# Designing a minibinder against Mb0899c

The target is Mb0899c, an uncharacterized protein from *Mycobacterium bovis*. Its site consists of exposed strands, rich in nonpolar side chains, and the loops around them.

Target sequence, possibly a single domain: WLLVRGHGPQQPEISAYSHGHLTRVGPYLYCNVVDLDDCQTPQAQGELPVSERYPVQLSVPEVISRAPWRLLQVYQDPANTTSTLFRPDTRLAVTIPTVDPQRGRLTGIVVQLLTLVVDHSGELRDVPHAEWSVRLIF

Starting binder, 92 residues: GGFVMPLIIYDGDRVLTATIFVEAYIRDGEEKISIMMIFYDEDGNVIGVMYRPEDEDIVERDFESDDDRRVLYRVFRMVFRRILDWYRNASQ

The two are predicted to dock like this:
């Protein structure tokens, strides 16, 4: 009966804090782990007011940090997006400067949980099945 | 610690799936992993199981198709190597 209503426990949230502002967000993208074409967009992108003087403090819950997870740092020019893969059980929190001397202003933060795919060519690929997203507002 | 991760396998005209169970443990002062994978056909039926502690051989169970076993053995090895790399090299 509960399965007919669409969910059990609440979906995990991430937290982003900067200089007195806090946002907590649920997943922006959440896919069926056995069918990656079956995805939901449960929540809109989070928003966090920021300034160039103070970094973002990003926190993830244990259900995310226990698995391998990816952090995307999206800049003014999206071609400058950086990607960091964290090993299982390494980090619960990350400090992220809002300005990079070479990449400019940080405009977005994305956290991803991965699934693995063996594609039609026989190659193994890392594909996100869940994403959390926060837009930074200067 | 440990985690569970899905796997999708495009195998010709079939789409197989697996559940990957990863456990990390300490042996002789070193971090080691073990991986178990349960493989499923398109209908969700189990077609085989593979298990490997890091320093031991792969154990195979419940395969009825030798062709599937051979394909999925290669898949298991690729997945094992990728996950081990995450534990050894994925960090800042």
């Amino acid at each position: 009966w509960l399965l007919v209503r669409g969910h059990g426990p609440q979906q995990p949230e991430i937290s982003a804090y900067s200089h007195g502002h806090l946002t907590r967000v649920g997943p922006y993208l959440y896919c069926n782990v056995v069918d990656l074409d079956d995805c939901q967009t449960p929540q809109a992108q989070g928003e966090l007011p920021v300034s160039e003087r103070y970094p973002v403090q990003l926190s993830v819950p244990e259900v995310i940090s226990r698995a391998p997870w990816r952090l995307l740092q999206v800049y003014q020019d999206p071609a400058n997006t950086t990607s960091t893969l964290f090993r299982p059980d390494t980090r619960l929190a990350v400090t992220i400067p809002t300005v990079d001397p070479q990449r400019g202003r940080l405009t977005g933060i994305v956290v991803q949980l991965l699934t693995l795919v063996v594609d039609h060519s026989g190659e193994l690929r890392d594909v996100p099945h869940a994403e959390w997203s926060v837009r930074l507002i200067f | 610690g440990g985690f569970v991760m899905p796997l999708i396998i495009y195998d010709g005209d079939r789409v197989l799936t697996a559940t990957i169970f990863v456990e990390a443990y300490i042996r002789d002062g070193e971090e080691k992993i073990s991986i178990m994978m349960i493989f499923y056909d398109e209908d969700g039926n189990v077609i085989g199981v593979m298990y490997r502690p890091e320093d031991e051989d792969i154990v195979e169970r419940d395969f009825e198709s030798d062709d599937d076993r051979r394909v999925l053995y290669r898949v298991f090895r690729m997945v094992f190597r990728r996950i081990l790399d995450w534990y050894r090299n994925a960090s800042q």

The binder's first strand pairs with the backbone of target Leu116 and Val118, while its helix runs past target Leu124 and Asp126 toward Leu85 and Arg87. All structures here are computer models, and all binding outcomes are predicted from them, not measured.

Each variant adds mutations to the template, the best binder so far.

## Variant 1

Does the binder lose or gain predicted affinity with Arg81Asp and Tyr87Leu?

It gains predicted affinity, and both mutations enter the template. On the binder's helix, Tyr87 rests against target Pro88, whereas the smaller leucine lies against target Arg87 and forms a backbone hydrogen bond to it. Binder position 81 has no stable contact before or after. A better seated helix end is a plausible cause, but neither mutation is tested alone.

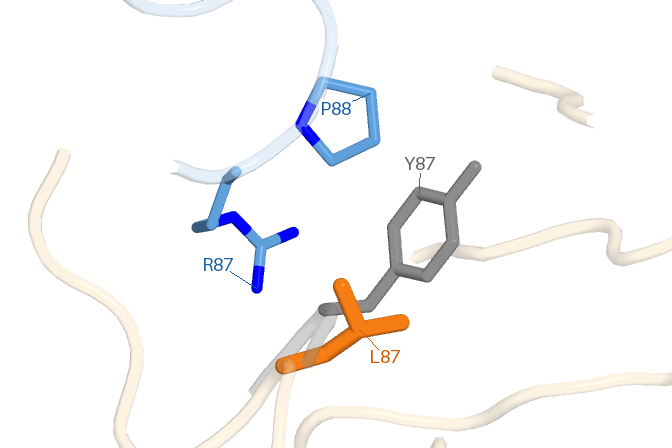
Tyr87Leu beside target Arg87 and Pro88, with the old side chain gray, the new one orange and target residues blue. Dashes in these pictures mark polar contacts in a single prediction; the text goes by what most predictions agree on, which may be fewer bonds.

## Variant 2

Is a variant with Tyr10Arg and Val79Trp expected to keep, gain or lose binding?

It is expected to lose a great deal, so the template stays. In the template, Tyr10 on the first strand touches target Val117, Asp119 and His120, and Val79 on the helix meets target Leu124. The variant cannot be placed reliably on the target. Tryptophan may be too bulky here, but there are no dependable contacts to confirm that.

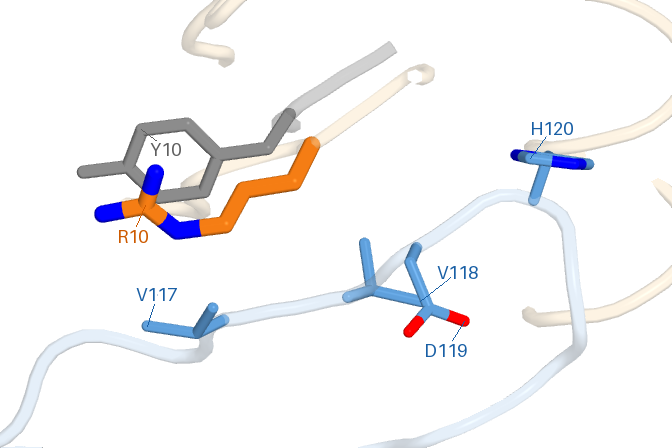
Tyr10Arg with target Val117, Val118, Asp119 and His120.

## Variant 3

Do Ile8Tyr and Ile83Val reduce predicted binding?

Yes, predicted binding falls sharply, and neither is kept. On the binder's first strand, Ile8 nestles among target Val34, Leu36 and Thr115. Tyrosine preserves the backbone pairing but leaves Leu36 and Thr115, hydrogen bonding to the backbone of target Val33 instead. On the helix, shortening Ile83 removes its contact with target Leu116. Either loss of packing could matter.

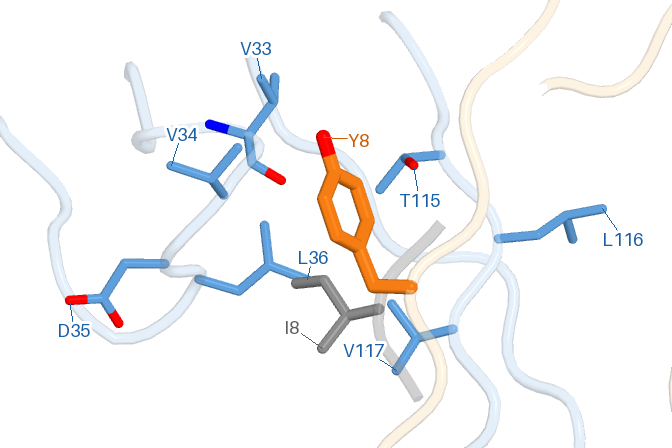
Ile8Tyr with target Val33, Val34, Leu36 and Thr115.

## Variant 4

Do Pro6His and Trp86Gln give the target a stronger predicted partner?

No, the prediction is for an equivalent one, and the template stands. Histidine keeps the strand's backbone bond to target Leu116, trading contact with target Thr115 for Val4 and Val34. On the helix, glutamine gives up tryptophan's packing against target Leu114 and Leu116 but hydrogen bonds to Asp126. The gains and losses may cancel.

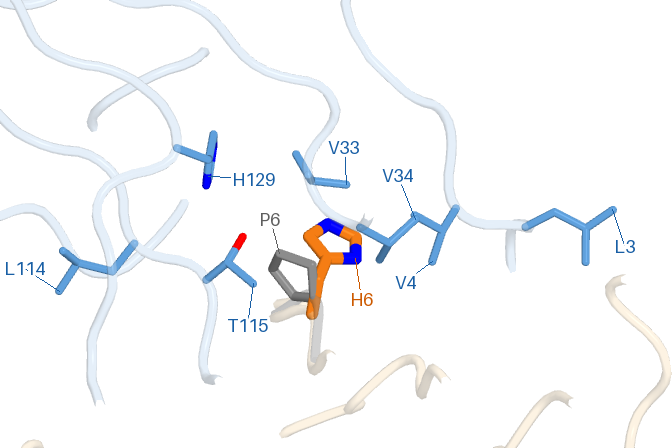
Pro6His with target Val4, Val33, Val34 and Thr115.

## Variant 5

Is modelled affinity lost or gained with Val4Ala and Gln92Asp?

Neither: modelled affinity is about the same, and the pair is set aside. Binder strand position 4 leaves target Leu3 and only grazes Ala67. The binder's last residue retains its backbone hydrogen bond to target Arg91, which suggests that its side chain matters little.

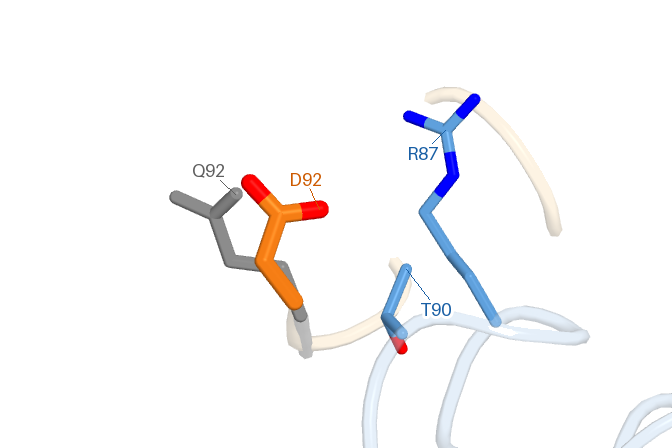
Gln92Asp near target Arg87 and Thr90.

## Variant 6

Should we expect Leu7Ile and Ile8Arg to preserve, strengthen or weaken binding?

Much weaker binding is expected, and both are dropped. Binder position 7 loses contact with target Val117. The new arginine forms salt bridges with target Asp35 and Asp37 but abandons Val34 and Thr115, and binder Pro6 loses its backbone bond to target Leu116. The new charge pairs apparently cannot make up for disturbed packing and strand pairing.

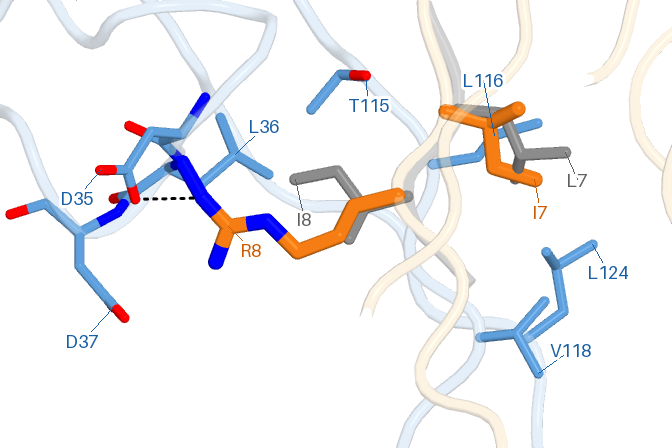
Ile8Arg and Leu7Ile with target Asp35, Leu36, Asp37 and Leu116.

## Variant 7

Do Tyr10Arg and Ala90Phe reduce computed binding?

No, computed binding holds, and the template is unchanged. Arginine keeps the backbone bond to target Val118, loses Val117 and hydrogen bonds to His120. In the binder's final loop, phenylalanine adds contact with target Pro68, Phe86 and Pro88. This points toward Val79Trp as the trouble in variant 2, although phenylalanine could be masking a cost of arginine.

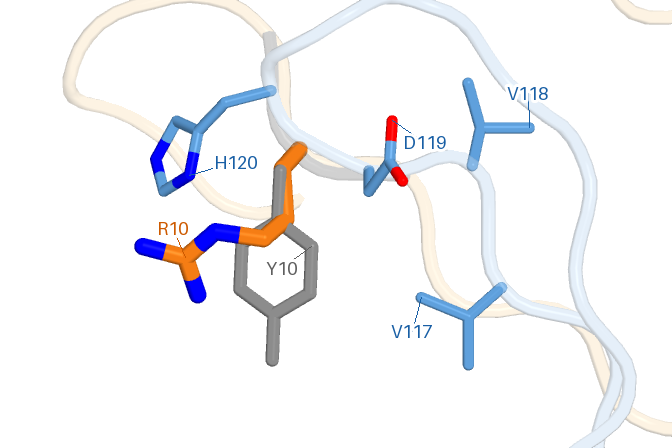
Tyr10Arg alongside target Val117 through His120.

## Variant 8

Are Phe21Glu and Arg88Gln predicted to make a stronger partner?

No, a comparable one is predicted, and neither is adopted. Glutamate on the binder's second strand reaches target Trp1, where phenylalanine has no lasting contact. Helix position 88 only brushes target Arg87 with either side chain. Both positions appear peripheral.

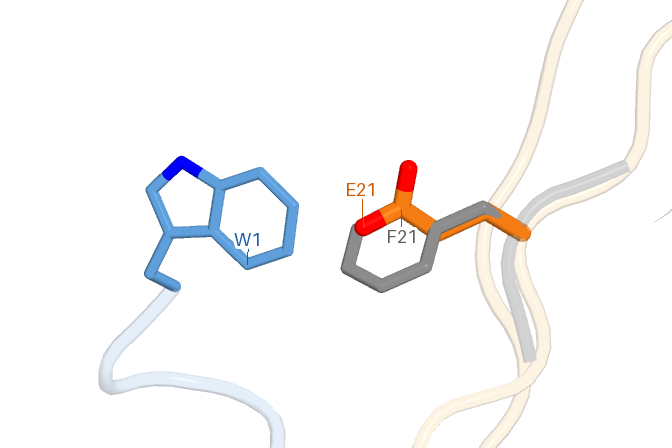
Phe21Glu beside target Trp1.

## Variant 9

Do Pro6Leu, Leu7Asn, Glu31Asp and Val75Phe lower or raise predicted affinity?

They lower predicted affinity greatly and are discarded. Binder Leu6 still pairs with target Leu116, Asp31 keeps the salt bridge to target Arg87, and Phe75 still meets target Val118. However, polar Asn7 loses target Val117, while binder Met5 loses target Pro68 and Leu114, and binder Ile8 loses target Val34. Poorer nonpolar packing along the strand may explain the drop, though no single mutation can be blamed.

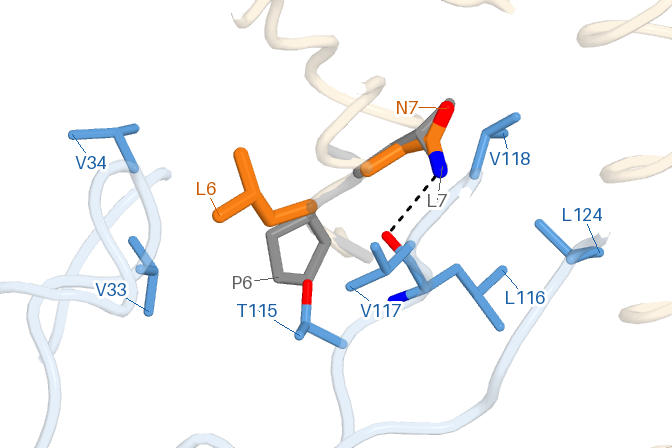
Pro6Leu and Leu7Asn with target Val33, Val34, Leu116 and Val117.

## Variant 10

With Tyr10Asn and Val79Met, is the binder expected to keep, gain or lose binding?

It is expected to lose binding, so the template remains. Asparagine adds a backbone bond to target His120 but lacks the aromatic ring's packing against Val117 and His120. The longer methionine reaches target Leu116 as well as Leu124, and the binder shifts on the target. Lost ring contact or extra bulk under the helix could be responsible.

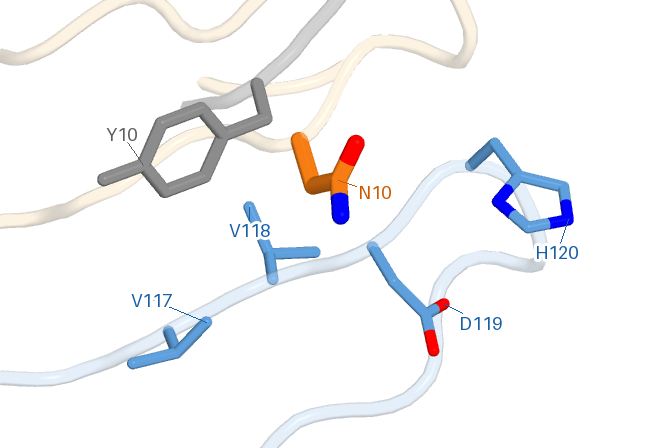
Tyr10Asn with target Val117, Asp119 and His120.

## Variant 11

Do Ala18Met and Thr19His reduce modelled binding?

Yes, modelled binding drops steeply, and both are rejected. Neither new side chain on the binder's second strand holds a target contact, and the original Thr19 only skims target Leu3, so direct contacts do not explain this. The larger residues may disturb the first strand, where binder Met5 loses target Pro68 and Leu114.

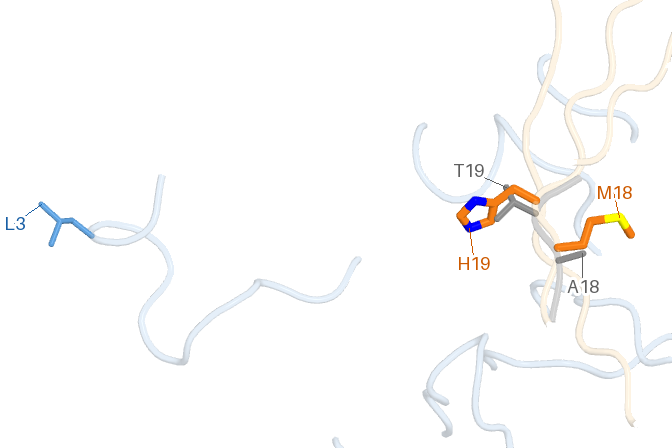
Thr19His and Ala18Met with target Leu3.

## Variant 12

Do Pro6Tyr, Leu7Ala, Leu87Tyr and Ser91Ala yield a stronger predicted partner?

No, predicted strength is similar, and the template stays. Binder Tyr6 trades target Thr115 for Val34, and Ala7 keeps target Leu116 while losing Val117. Binder positions 87 and 91 retain their backbone bonds to the target. Such bonds need no particular side chain, which may explain the tolerance.

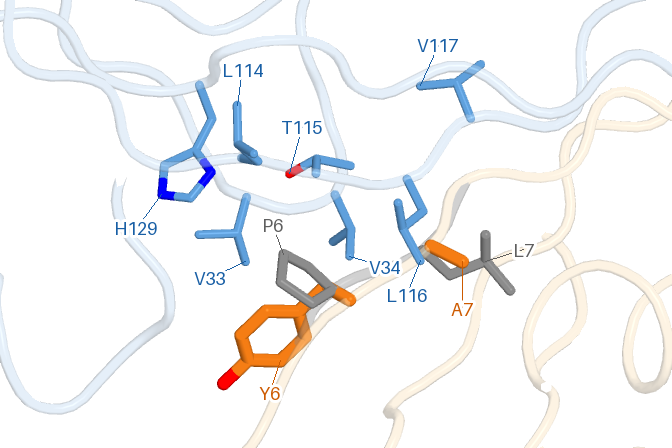
Pro6Tyr and Leu7Ala with target Val33, Val34, Leu116 and Val117.

## Variant 13

Does computed affinity fall or rise with Met5Ile, Phe21Tyr, Leu87Tyr and Ser91Arg?

Computed affinity hardly moves, and none is carried forward. Binder Ile5, still nonpolar, keeps target Pro68 and exchanges Leu114 for Leu116. Binder Tyr21 makes no stable contact, Tyr87 preserves leucine's contacts, and Arg91 adds target Thr84 while keeping its backbone bonds. The interface seems largely conserved.

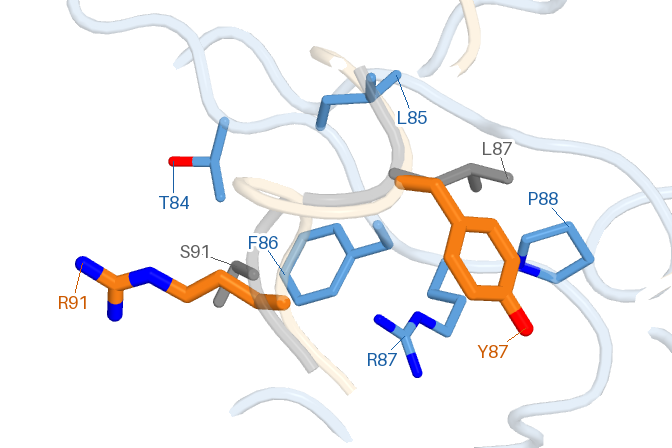
Ser91Arg and Leu87Tyr with target Thr84 through Pro88.

## Variant 14

Is binding expected to hold, rise or fall with Met5Leu and Ile8Thr?

A large fall is expected, leaving the template in place. Leucine scarcely reaches target Pro68 and Leu114, against which methionine rests. The smaller, polar threonine hydrogen bonds to the backbone of target Val33 but surrenders packing against Val34, Leu36 and Thr115. As in variants 3 and 6, a polar bond at position 8 seems a poor substitute for isoleucine's fit, although each case includes another mutation.

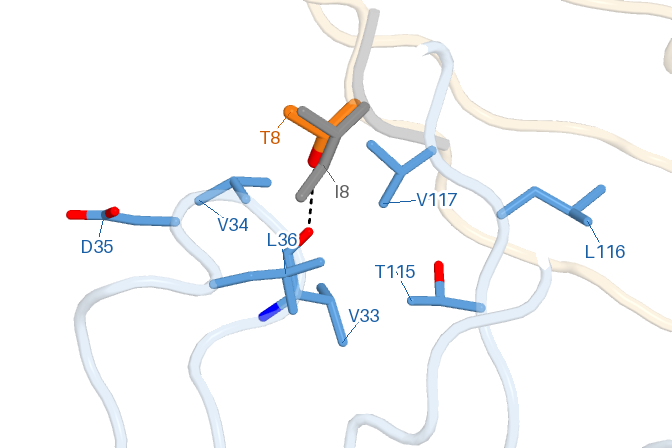
Ile8Thr with target Val33, Val34, Leu36 and Thr115.

## Variant 15

Do Pro6His, Met36Ile, Arg82His and Trp86Gln reduce predicted binding?

No, they increase predicted binding, and all four join the template. Binder His6 lies against target Val33 and Val34, and Gln86 hydrogen bonds to target Asp126. On the helix, His82 loses arginine's bond to the backbone of target Leu124 but still touches that residue and hydrogen bonds to Asp126. Position 36, on the binder's third strand, has no steady contact either way.

Because Pro6His and Trp86Gln are neutral together in variant 4, the gain seems to require Arg82His, Met36Ile or both. Hydrogen bonding around target Asp126 is one plausible source.

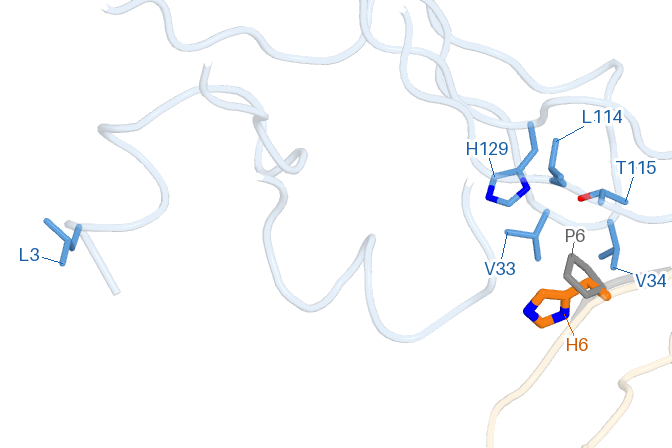
Pro6His with target Val33, Val34 and Thr115.

## Variant 16

Do His6Tyr, His82Arg, Leu87Tyr and Ser91Pro make a stronger modelled partner?

No, the modelled partner is weaker and is not kept. Binder Tyr6 and Tyr87 preserve the existing contacts, and Arg82 forms a salt bridge with target Asp126. Pro91, however, loses the loop's backbone bonds to target Leu85 and Arg87. Proline has no amide hydrogen to donate, unlike the serine, alanine and arginine that maintain this pairing, so it is a reasonable suspect. Reversing Arg82His may also contribute.

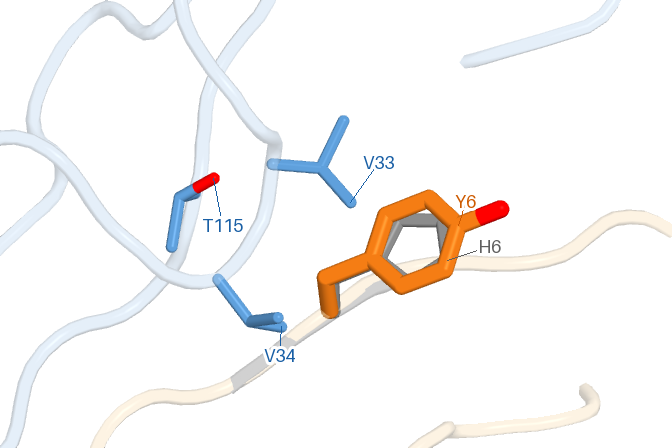
His6Tyr with target Val33, Val34 and Thr115.

## Variant 17

Does the binder lose or gain predicted affinity with His6Tyr and Met78Gln?

Neither a loss nor a gain is predicted, so the template stands. Tyrosine covers target Val33 and Val34 as histidine does. On the helix, glutamine exchanges methionine's packing against target Val118 and Leu124 for a hydrogen bond to the backbone of Gly122, apparently an even trade.

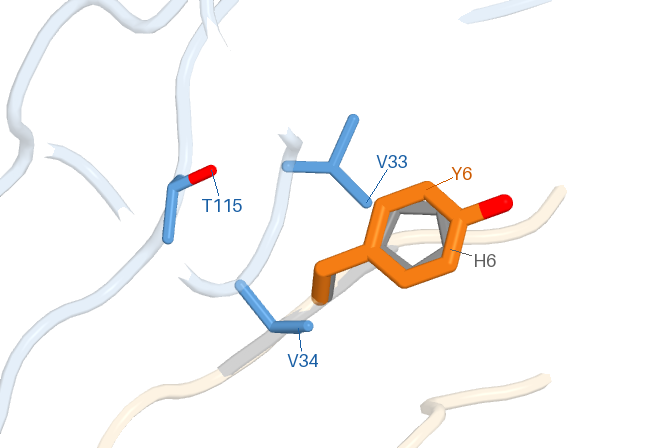
His6Tyr near target Val33, Val34 and Thr115.

## Variant 18

Are Leu7Trp, Ile8Tyr, Gln86Val and Leu87Gln expected to maintain, improve or impair binding?

They are expected to impair it severely, and all are dropped. No trustworthy bound arrangement emerges, so the new contacts are unknown. Large rings may crowd the strand pairing at target Leu116 and Val118, and valine's side chain cannot reproduce glutamine's hydrogen bond to target Asp126.

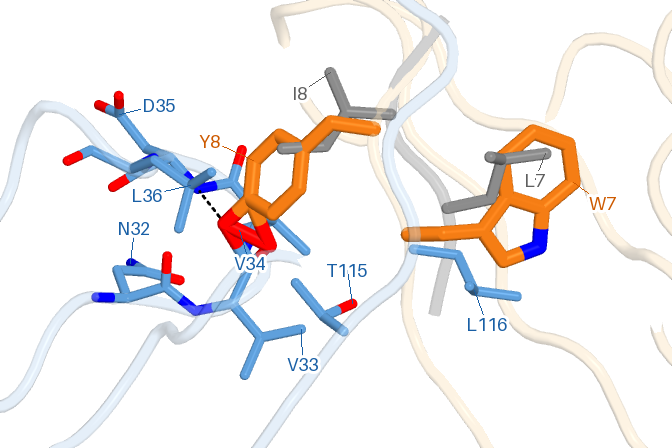
Ile8Tyr and Leu7Trp with target Val34, Leu36, Thr115 and Leu116.

## Variant 19

Do Leu7Ala and Ala24Ile reduce computed binding?

No, computed binding improves slightly, and both are kept. Binder Ala7 loses target Val117 but retains Leu116, which binder Val79 and His82 now also touch. Position 24 on the second strand only grazes target Arg87 before and after. A smaller residue at position 7 may let the helix settle closer, but Leu7Ala is never isolated and also appears in the neutral variant 12.

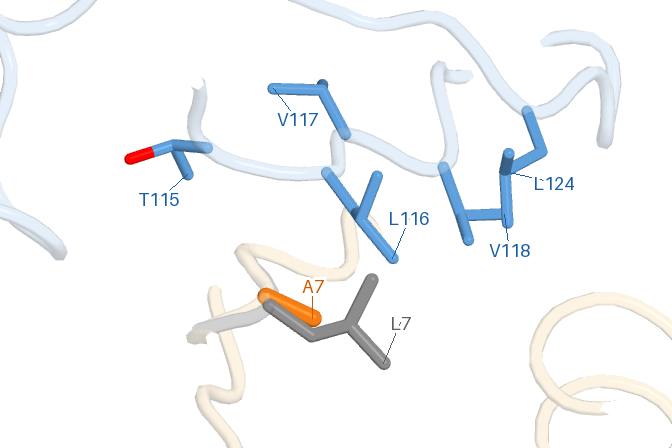
Leu7Ala with target Leu116, Val117 and Leu124.

## The final design

Variant 19 is the best overall, with far better predicted binding than the start. It carries Pro6His, Leu7Ala, Ala24Ile, Met36Ile, Arg81Asp, Arg82His, Trp86Gln and Tyr87Leu.

Final sequence: GGFVMHAIIYDGDRVLTATIFVEIYIRDGEEKISIIMIFYDEDGNVIGVMYRPEDEDIVERDFESDDDRRVLYRVFRMVFDHILDQLRNASQ

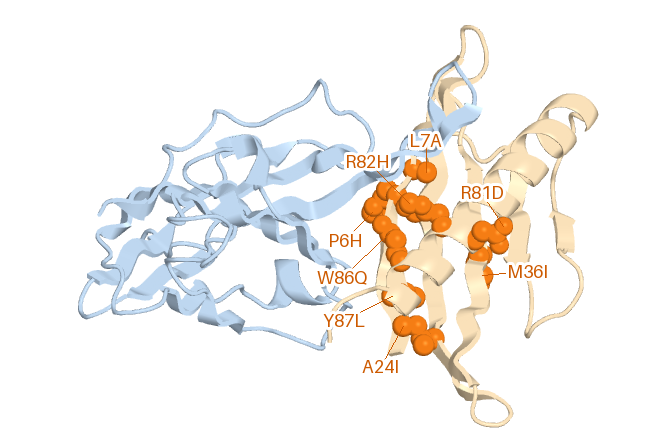
The final complex, with the target pale blue, the binder pale orange and side chains that differ from the start as orange spheres.

## What this target wants from a binder

The predictions favor a binder strand whose positions 6, 8 and 10 pair with the backbone of target Leu116 and Val118. Isoleucine appears best suited to position 8, against target Val34, Leu36 and Thr115: every variant replacing it fares far worse, though always with other mutations present. Along the same strand, the predictions support methionine or isoleucine at 5, proline, histidine or tyrosine at 6, alanine or leucine at 7, and tyrosine or perhaps arginine at 10.

On the binder's helix, they favor compact nonpolar residues at 75, 79 and 83 over target Leu116, Val118 and Leu124, with hydrogen bond donors at 82 and 86 facing target Asp126. Binder positions 87 and 91 secure the far end through backbone bonds and accept several side chains, while Glu31 pairs with target Arg87.

The predictions argue against added bulk at binder positions 18, 19 and 79, proline at 91, and polar contacts gained at the expense of the first strand's nonpolar packing.